Designing a minibinder against a DUF2591 domain-containing protein from Cupriavidus

The target was a DUF2591 domain-containing protein from Cupriavidus.

Target sequence: MKVSEIDGPLLDYWAAKAEWGDAKIVDGDVLGGAGSDWVGRPFSPTTLWAQAGPLIEKERIKLLPPEADRLVWLAEVGQAQGLDASPLVAAMRAFVAAKFGEEVPAE

Starting binder sequence: NRISDAEIEIILRALSRANEARAQELVASLKRNSGLSNEEIKAAFREYAERHSGRFPDSFERFVRLLDQ

Predicted complex (target, then binder):
Amino acid sequence: MKVSEIDGPLLDYWAAKAEWGDAKIVDGDVLGGAGSDWVGRPFSPTTLWAQAGPLIEKERIKLLPPEADRLVWLAEVGQAQGLDASPLVAAMRAFVAAKFGEEVPAE
Amino acid sequence: NRISDAEIEIILRALSRANEARAQELVASLKRNSGLSNEEIKAAFREYAERHSGRFPDSFERFVRLLDQ
Repeated sequence: MKVSEIDGPLLDYWAAKAEWGDAKIVDGDVLGGAGSDWVGRPFSPTTLWAQAGPLIEKERIKLLPPEADRLVWLAEVGQAQGLDASPLVAAMRAFVAAKFGEEVPAE
Repeated sequence: NRISDAEIEIILRALSRANEARAQELVASLKRNSGLSNEEIKAAFREYAERHSGRFPDSFERFVRLLDQ
């Protein structure tokens, strides 16, 4: 699967794997990893700023708003990039791509 | 054209999931940032649809409707 094309719970799942090394989906909810503030709780950094913000700070994710020459959000982590209409989706794509590259296994 | 296939695809995918307020905001933001006329924007999205066998037809119709408001 191309990281540039995943969103929603699937992107949340790979963000959890990027952050904690493992991830679990229960009844459509991605759960926070062991030893985290979100352990056993729904983890949705693609939609919740409160969950994404600490990751953005820790990983130093760069966020650039839409402009005339790029009409969607751009996020960067090192050399990895993420694009989306949502800044959080863009950020999580960049984070996941920085960890795993441009493609991830279908799981 | 002035809007890439990747950008069009991202916007159409976002519209498939967006409530009405978010959809209006996405369209308004695109108009504002692109600096293009409504007809130029519609042409770009129509050409994308032609190049990609009408991919995202419901989102495309929604986009045109909101743009013409």

No binding measurement entered this account, and every structure and outcome was computed.

When L26->K + N33->Q was introduced into the starting binder, the first template, predicted binding was greatly weakened. In the binder's second helix, L26 had grazed target A85 and N33 had rested on target P66. The mutant could not be placed reliably, so the cause was unclear, although a charged lysine would be a poor partner for an alanine methyl group.

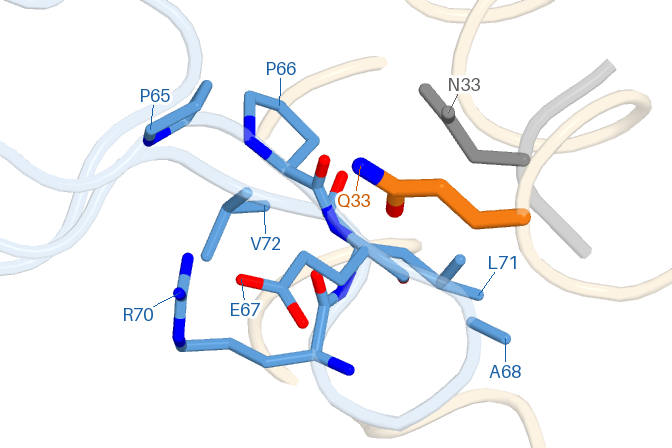
N33->Q overlaid on the earlier pose near target P66, E67 and L71, with the old side chain gray, the new one orange and target residues blue. Here and below, any dashes link polar atoms that lie close in one sampled model; the discussion ignores those that don't recur across predictions.

With E7->F + R22->Q, the predicted affinity fell steeply. Binder E7, in the first helix, had lain against target R70, L71 and V72 and hydrogen-bonded to the L71 backbone, while binder R22 had bonded to the backbone of target A85. No dependable pose emerged, but a phenyl ring cannot accept a hydrogen bond as a carboxylate does.

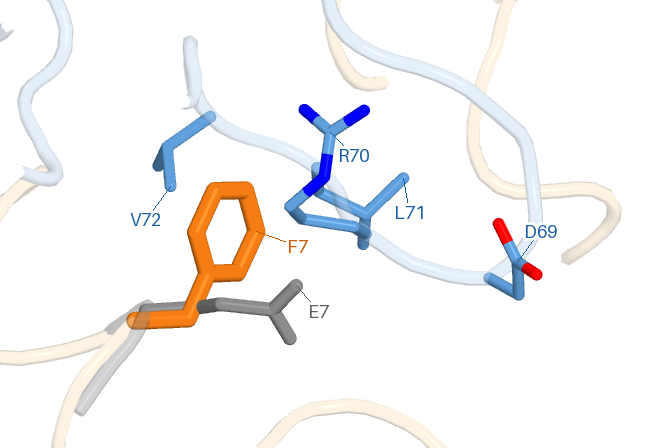
E7->F overlaid on the earlier pose beside target R70, L71 and V72.

The design carrying N1->Q + N33->L outperformed the template in prediction and replaced it. At the binder's amino terminus, Q1 brushed target D69, where asparagine had made no steady contact. L33 kept the contact with target P66 and extended it to E67. Leucine plausibly suited the nonpolar proline ring, although the two mutations were not separated.

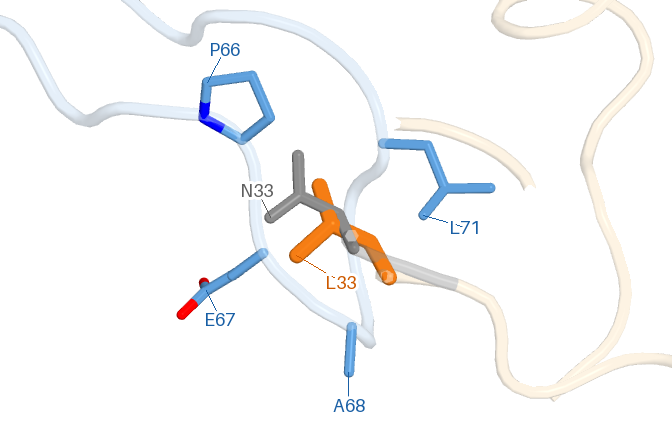
N33->L beside target P66, E67, A68 and L71.

For E7->D + L33->N, the model gave impaired binding. The binder's aspartate preserved the hydrogen bond to target L71 and lay against R70, L71 and V72, whereas the restored asparagine kept target P66 but lost E67. Binder I11 and R17 gained contacts, including a salt bridge from R17 to target D84, yet these did not compensate. Giving up the leucine was the likelier cost.

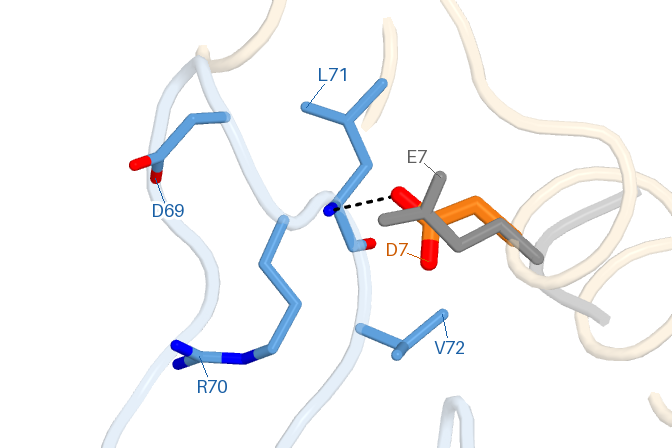
E7->D beside target R70, L71 and V72.

Adopting E7->Y + R22->F would, by prediction, have left the template much the better binder. The mutations removed the side chains that had hydrogen-bonded to the backbone of target L71 and A85, and no credible complex was obtained. Like phenylalanine before it, tyrosine may have been too bulky for binder position 7.

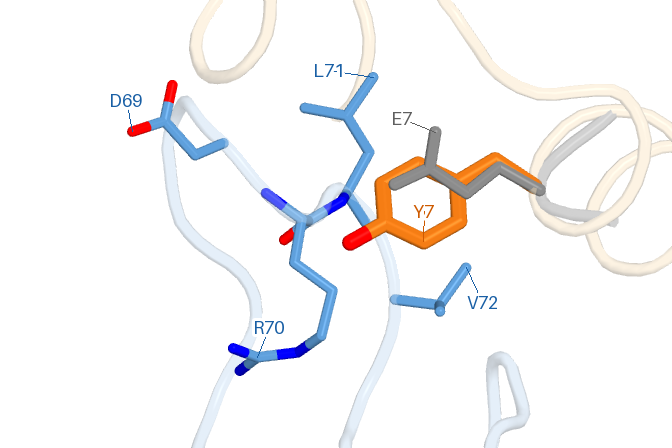
E7->Y overlaid on the earlier pose near target R70, L71 and V72.

The expected effect of A6->R + E7->D + L26->I on affinity was beneficial, and this design became the template. Binder R6 reached target L83, which alanine had not steadily touched, presumably using the nonpolar stem of its side chain. Binder D7 held the backbone bond to target L71, and I26 settled against target A85, which leucine had only skimmed.

Elsewhere, binder I11, R13 and R17 gained contacts with target V72, E5 and D7, respectively, while binder I10 lost target A85 and L33 lost target E67. No single mutation could be credited, but aspartate was evidently acceptable at position 7.

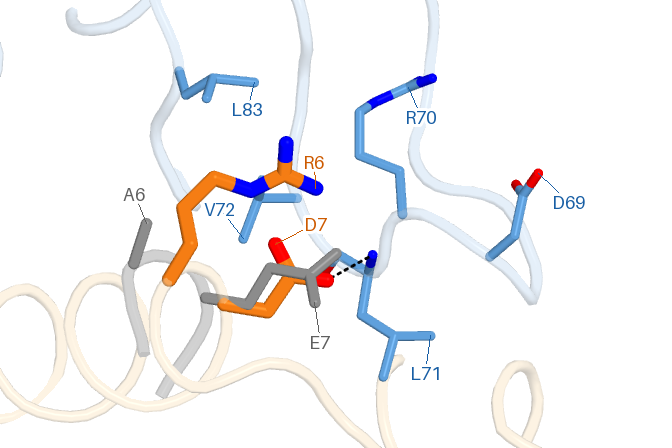
E7->D and A6->R with target R70, L71, V72 and L83.

When R17->I + L33->P was introduced, modelled binding was severely weakened. Binder R17, in the first helix, had formed a salt bridge with target D7, despite lying near the like charge of target R93. Isoleucine could not form that bridge and scarcely reached the aspartate. Proline made only glancing contact with target P66 and may also have distorted the binder's second helix.

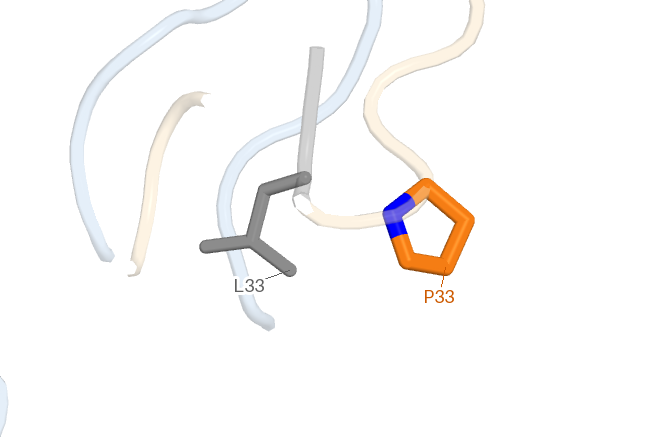
L33->P with the old binder overlaid on the new pose and no target residue close enough to draw.

With A14->E + S34->L, the computed affinity dropped sharply, and the pose was uncertain. Both binder residues had been small, A14 just touching target A85 and S34 lying against target L71. Larger side chains may have crowded these sites, and glutamate would have added negative charge on the helix facing target D7 and D84.

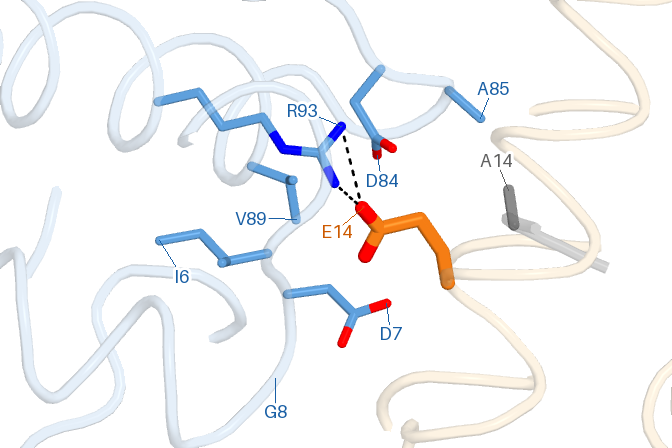
A14->E near target D7, D84, A85, V89 and R93.

The design with I3->V + R17->K underperformed the template by a wide predicted margin. Binder V3, in the opening loop, still met target L71. K17 kept the salt bridge to target D7 but not the packing against it, and binder R13 lost target E5, while new contacts formed with target A68, L71 and V72. These shifts did not readily explain so large a loss, though arginine's broad guanidinium group may have offered more than charge.

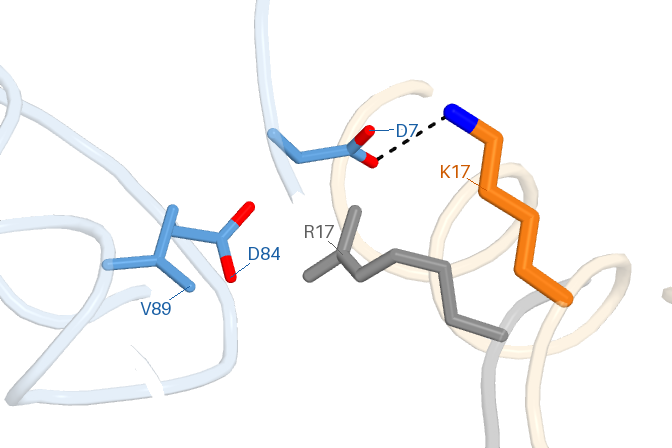
R17->K beside target D7, D84 and V89.

For I3->H + R13->L, the model indicated poorer binding. Binder H3 stayed against target L71 and added a hydrogen bond to the backbone of target A68. In the first helix, however, leucine lost the contact that R13 had made with target E5, and binder R17 no longer packed against target D7. Losing a positive residue beside an acidic patch may have outweighed the new bond.

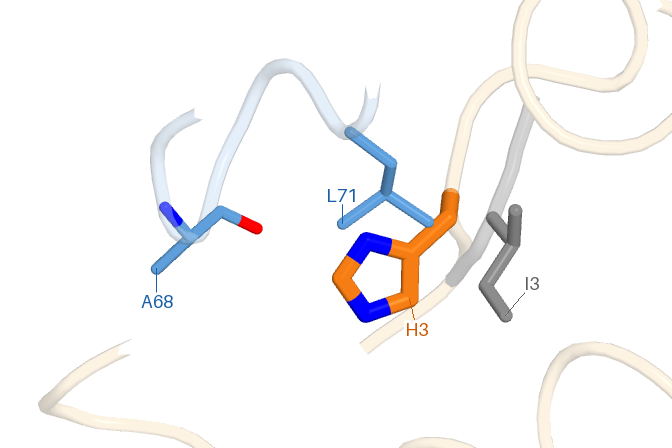
I3->H beside target A68 and L71.

Had R13->S + L33->E been adopted, the template would have remained the far stronger predicted binder. No trustworthy pose was found. Serine was probably too short to replace R13 at target E5, and glutamate brought a negative charge to a position that had faced target P66, next to the acidic E67.

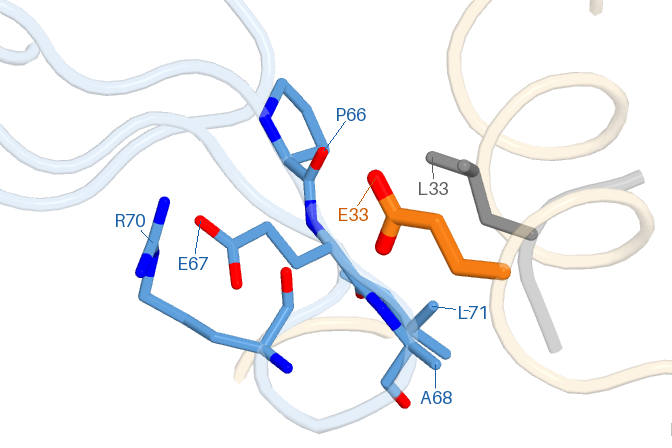
L33->E overlaid on the earlier pose near target P66, E67 and L71.

The predicted effect of R13->P + L33->I was detrimental. Binder I33 spread across target P66, E67 and L71, where leucine had met only P66, but P13 lost target E5. Proline also lacks the backbone amide hydrogen needed within a helix, so damage to the first helix could have masked any benefit from isoleucine.

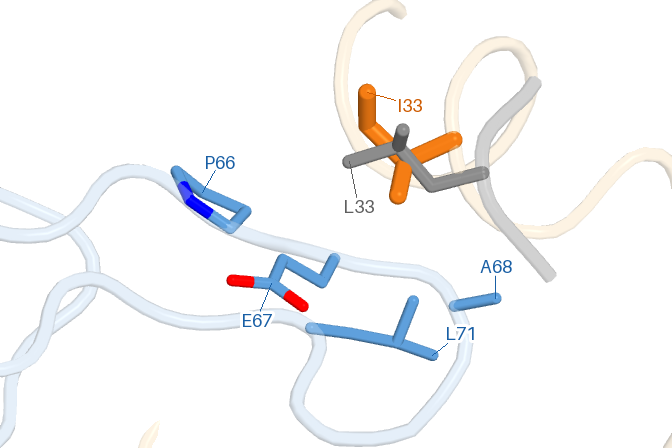
L33->I beside target P66, E67, A68 and L71.

When I11->V + L33->R was introduced, predicted binding became much weaker. Binder I11 had packed against target V72, which the shorter valine hardly reached. R33 still lay on target P66 but formed no salt bridge with neighboring E67. Both mutations plausibly reduced the nonpolar cover of these target loops.

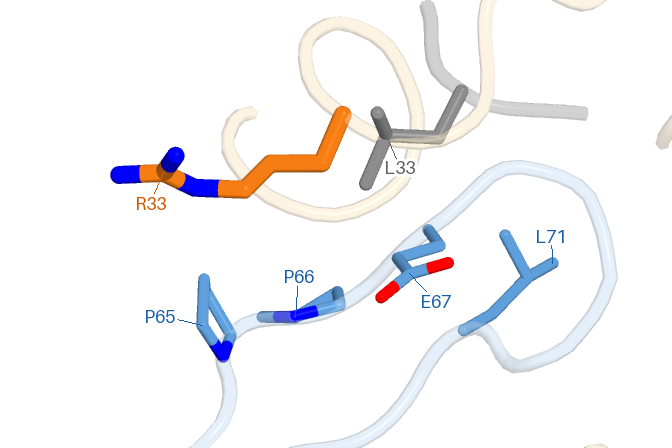
L33->R beside target P65, P66, E67 and L71.

With I11->F + R13->Y, the expected affinity fell a long way. Aromatic rings replaced the binder side chains that had met target V72 and E5, and the complex could not be modelled with confidence. Phenylalanine may have fitted poorly where isoleucine had sat, and tyrosine again removed the positive charge at position 13.

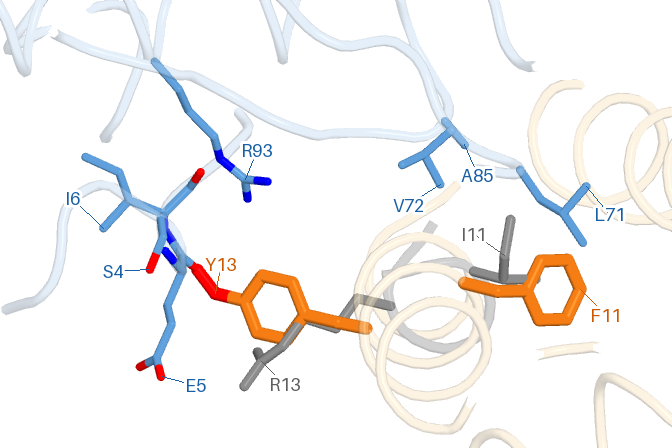
R13->Y and I11->F near target E5, L71, V72 and A85.

The design bearing R22->Q + L30->V was predicted to outperform the template and took its place. In the binder's second helix, Q22 gave up the hydrogen bond to target A85, and V30 touched target L71 as lightly as leucine had. Binder L33 regained target E67, but the contacts otherwise offered little explanation. The bond from R22 was dispensable here, which pointed to phenylalanine as the main liability in the earlier E7->F + R22->Q design.

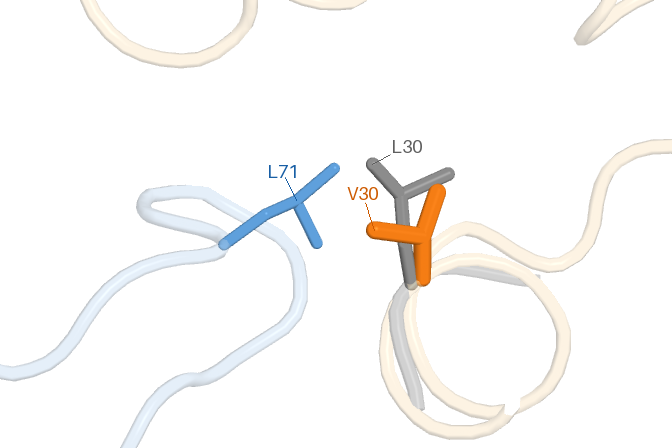
L30->V beside target L71.

For L12->F + E61->R, the model gave essentially unaltered binding, and the template was retained. Neither binder position, in the first and fourth helices, had steady contact with the target before or after, which probably explained why an added ring and a charge reversal were tolerated.

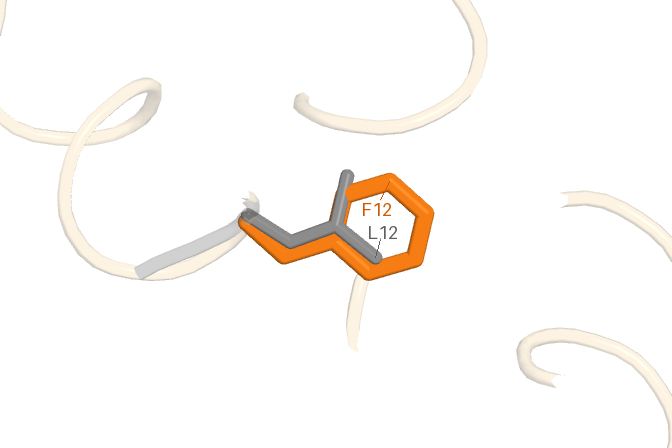
L12->F, with no target residue near enough to draw.

Adopting K31->R + R62->F would have roughly matched the template in predicted binding, and neither mutation was kept. The first conserved a charge in the binder's second helix and the second removed one from the fourth, both without engaging the target.

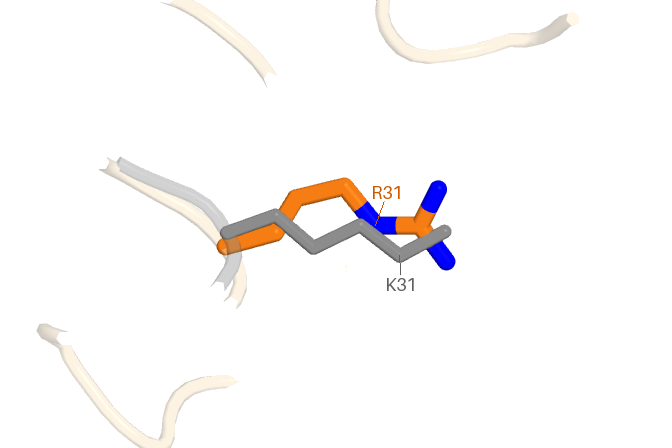
K31->R, with no target residue within drawing range.

The expected effect of I8->A + S53->G + P57->A on affinity was negligible, and the template stood. These binder positions, in the first helix, a loop and the fourth helix, made no lasting target contact with either their old or their smaller new side chains.

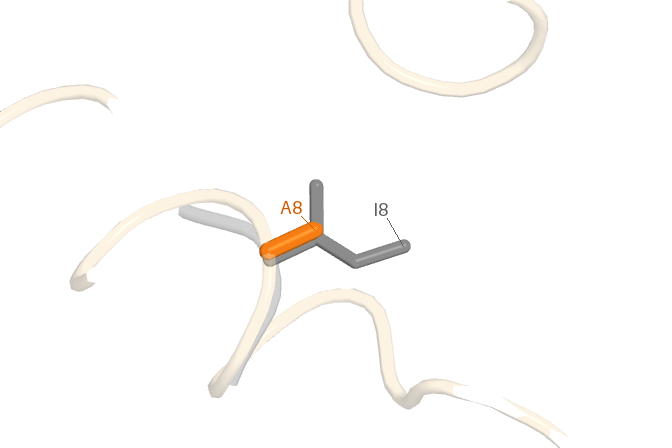
I8->A, with no target residue close enough to show.

The best design overall carried N1->Q + A6->R + E7->D + R22->Q + L26->I + L30->V + N33->L. It had a confidently modelled interface and was predicted to bind far better than the starting binder.

Final binder sequence: QRISDRDIEIILRALSRANEAQAQEIVASVKRLSGLSNEEIKAAFREYAERHSGRFPDSFERFVRLLDQ

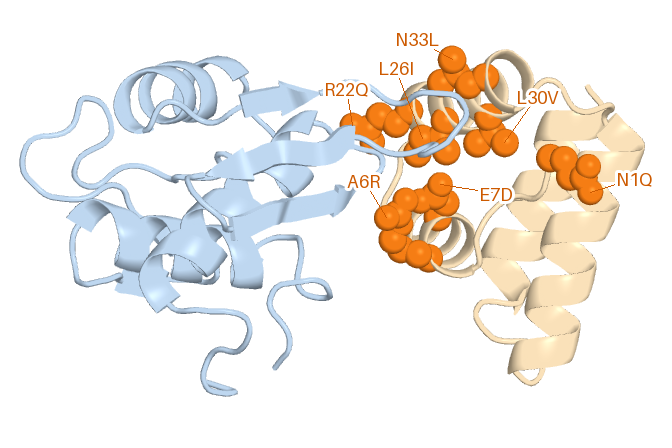
The whole final complex, with the target pale blue, the binder pale orange and side chains that differ from the start as orange spheres.

The predictions favored a binder that covered the target's nonpolar residues with aliphatic groups from its opening loop and first two helices. Binder I3 met target L71, I10 met V72, L83 and D84, I11 met V72, I26 met A85, and L33 met P66 and E67, while R6 lay against target L83. Among polar groups, they favored aspartate or glutamate at binder position 7, bonded to the backbone of target L71, and arginine at 17, which in the final complex bridged target D7 and D84 and touched V89. Arginine was also favored at 13, since every design replacing it fared worse, although its contact with target E5 was not a steady feature of the final complex.

The predictions argued against aromatic rings at binder positions 7 and 11, shortening I3 or I11, enlarging A14 or S34, charged residues at 26 or 33, proline in the contacting helices, and even lysine at 17. Because mutations were always combined, these preferences remained inferences about individual positions. Changes away from the interface left predicted binding about the same.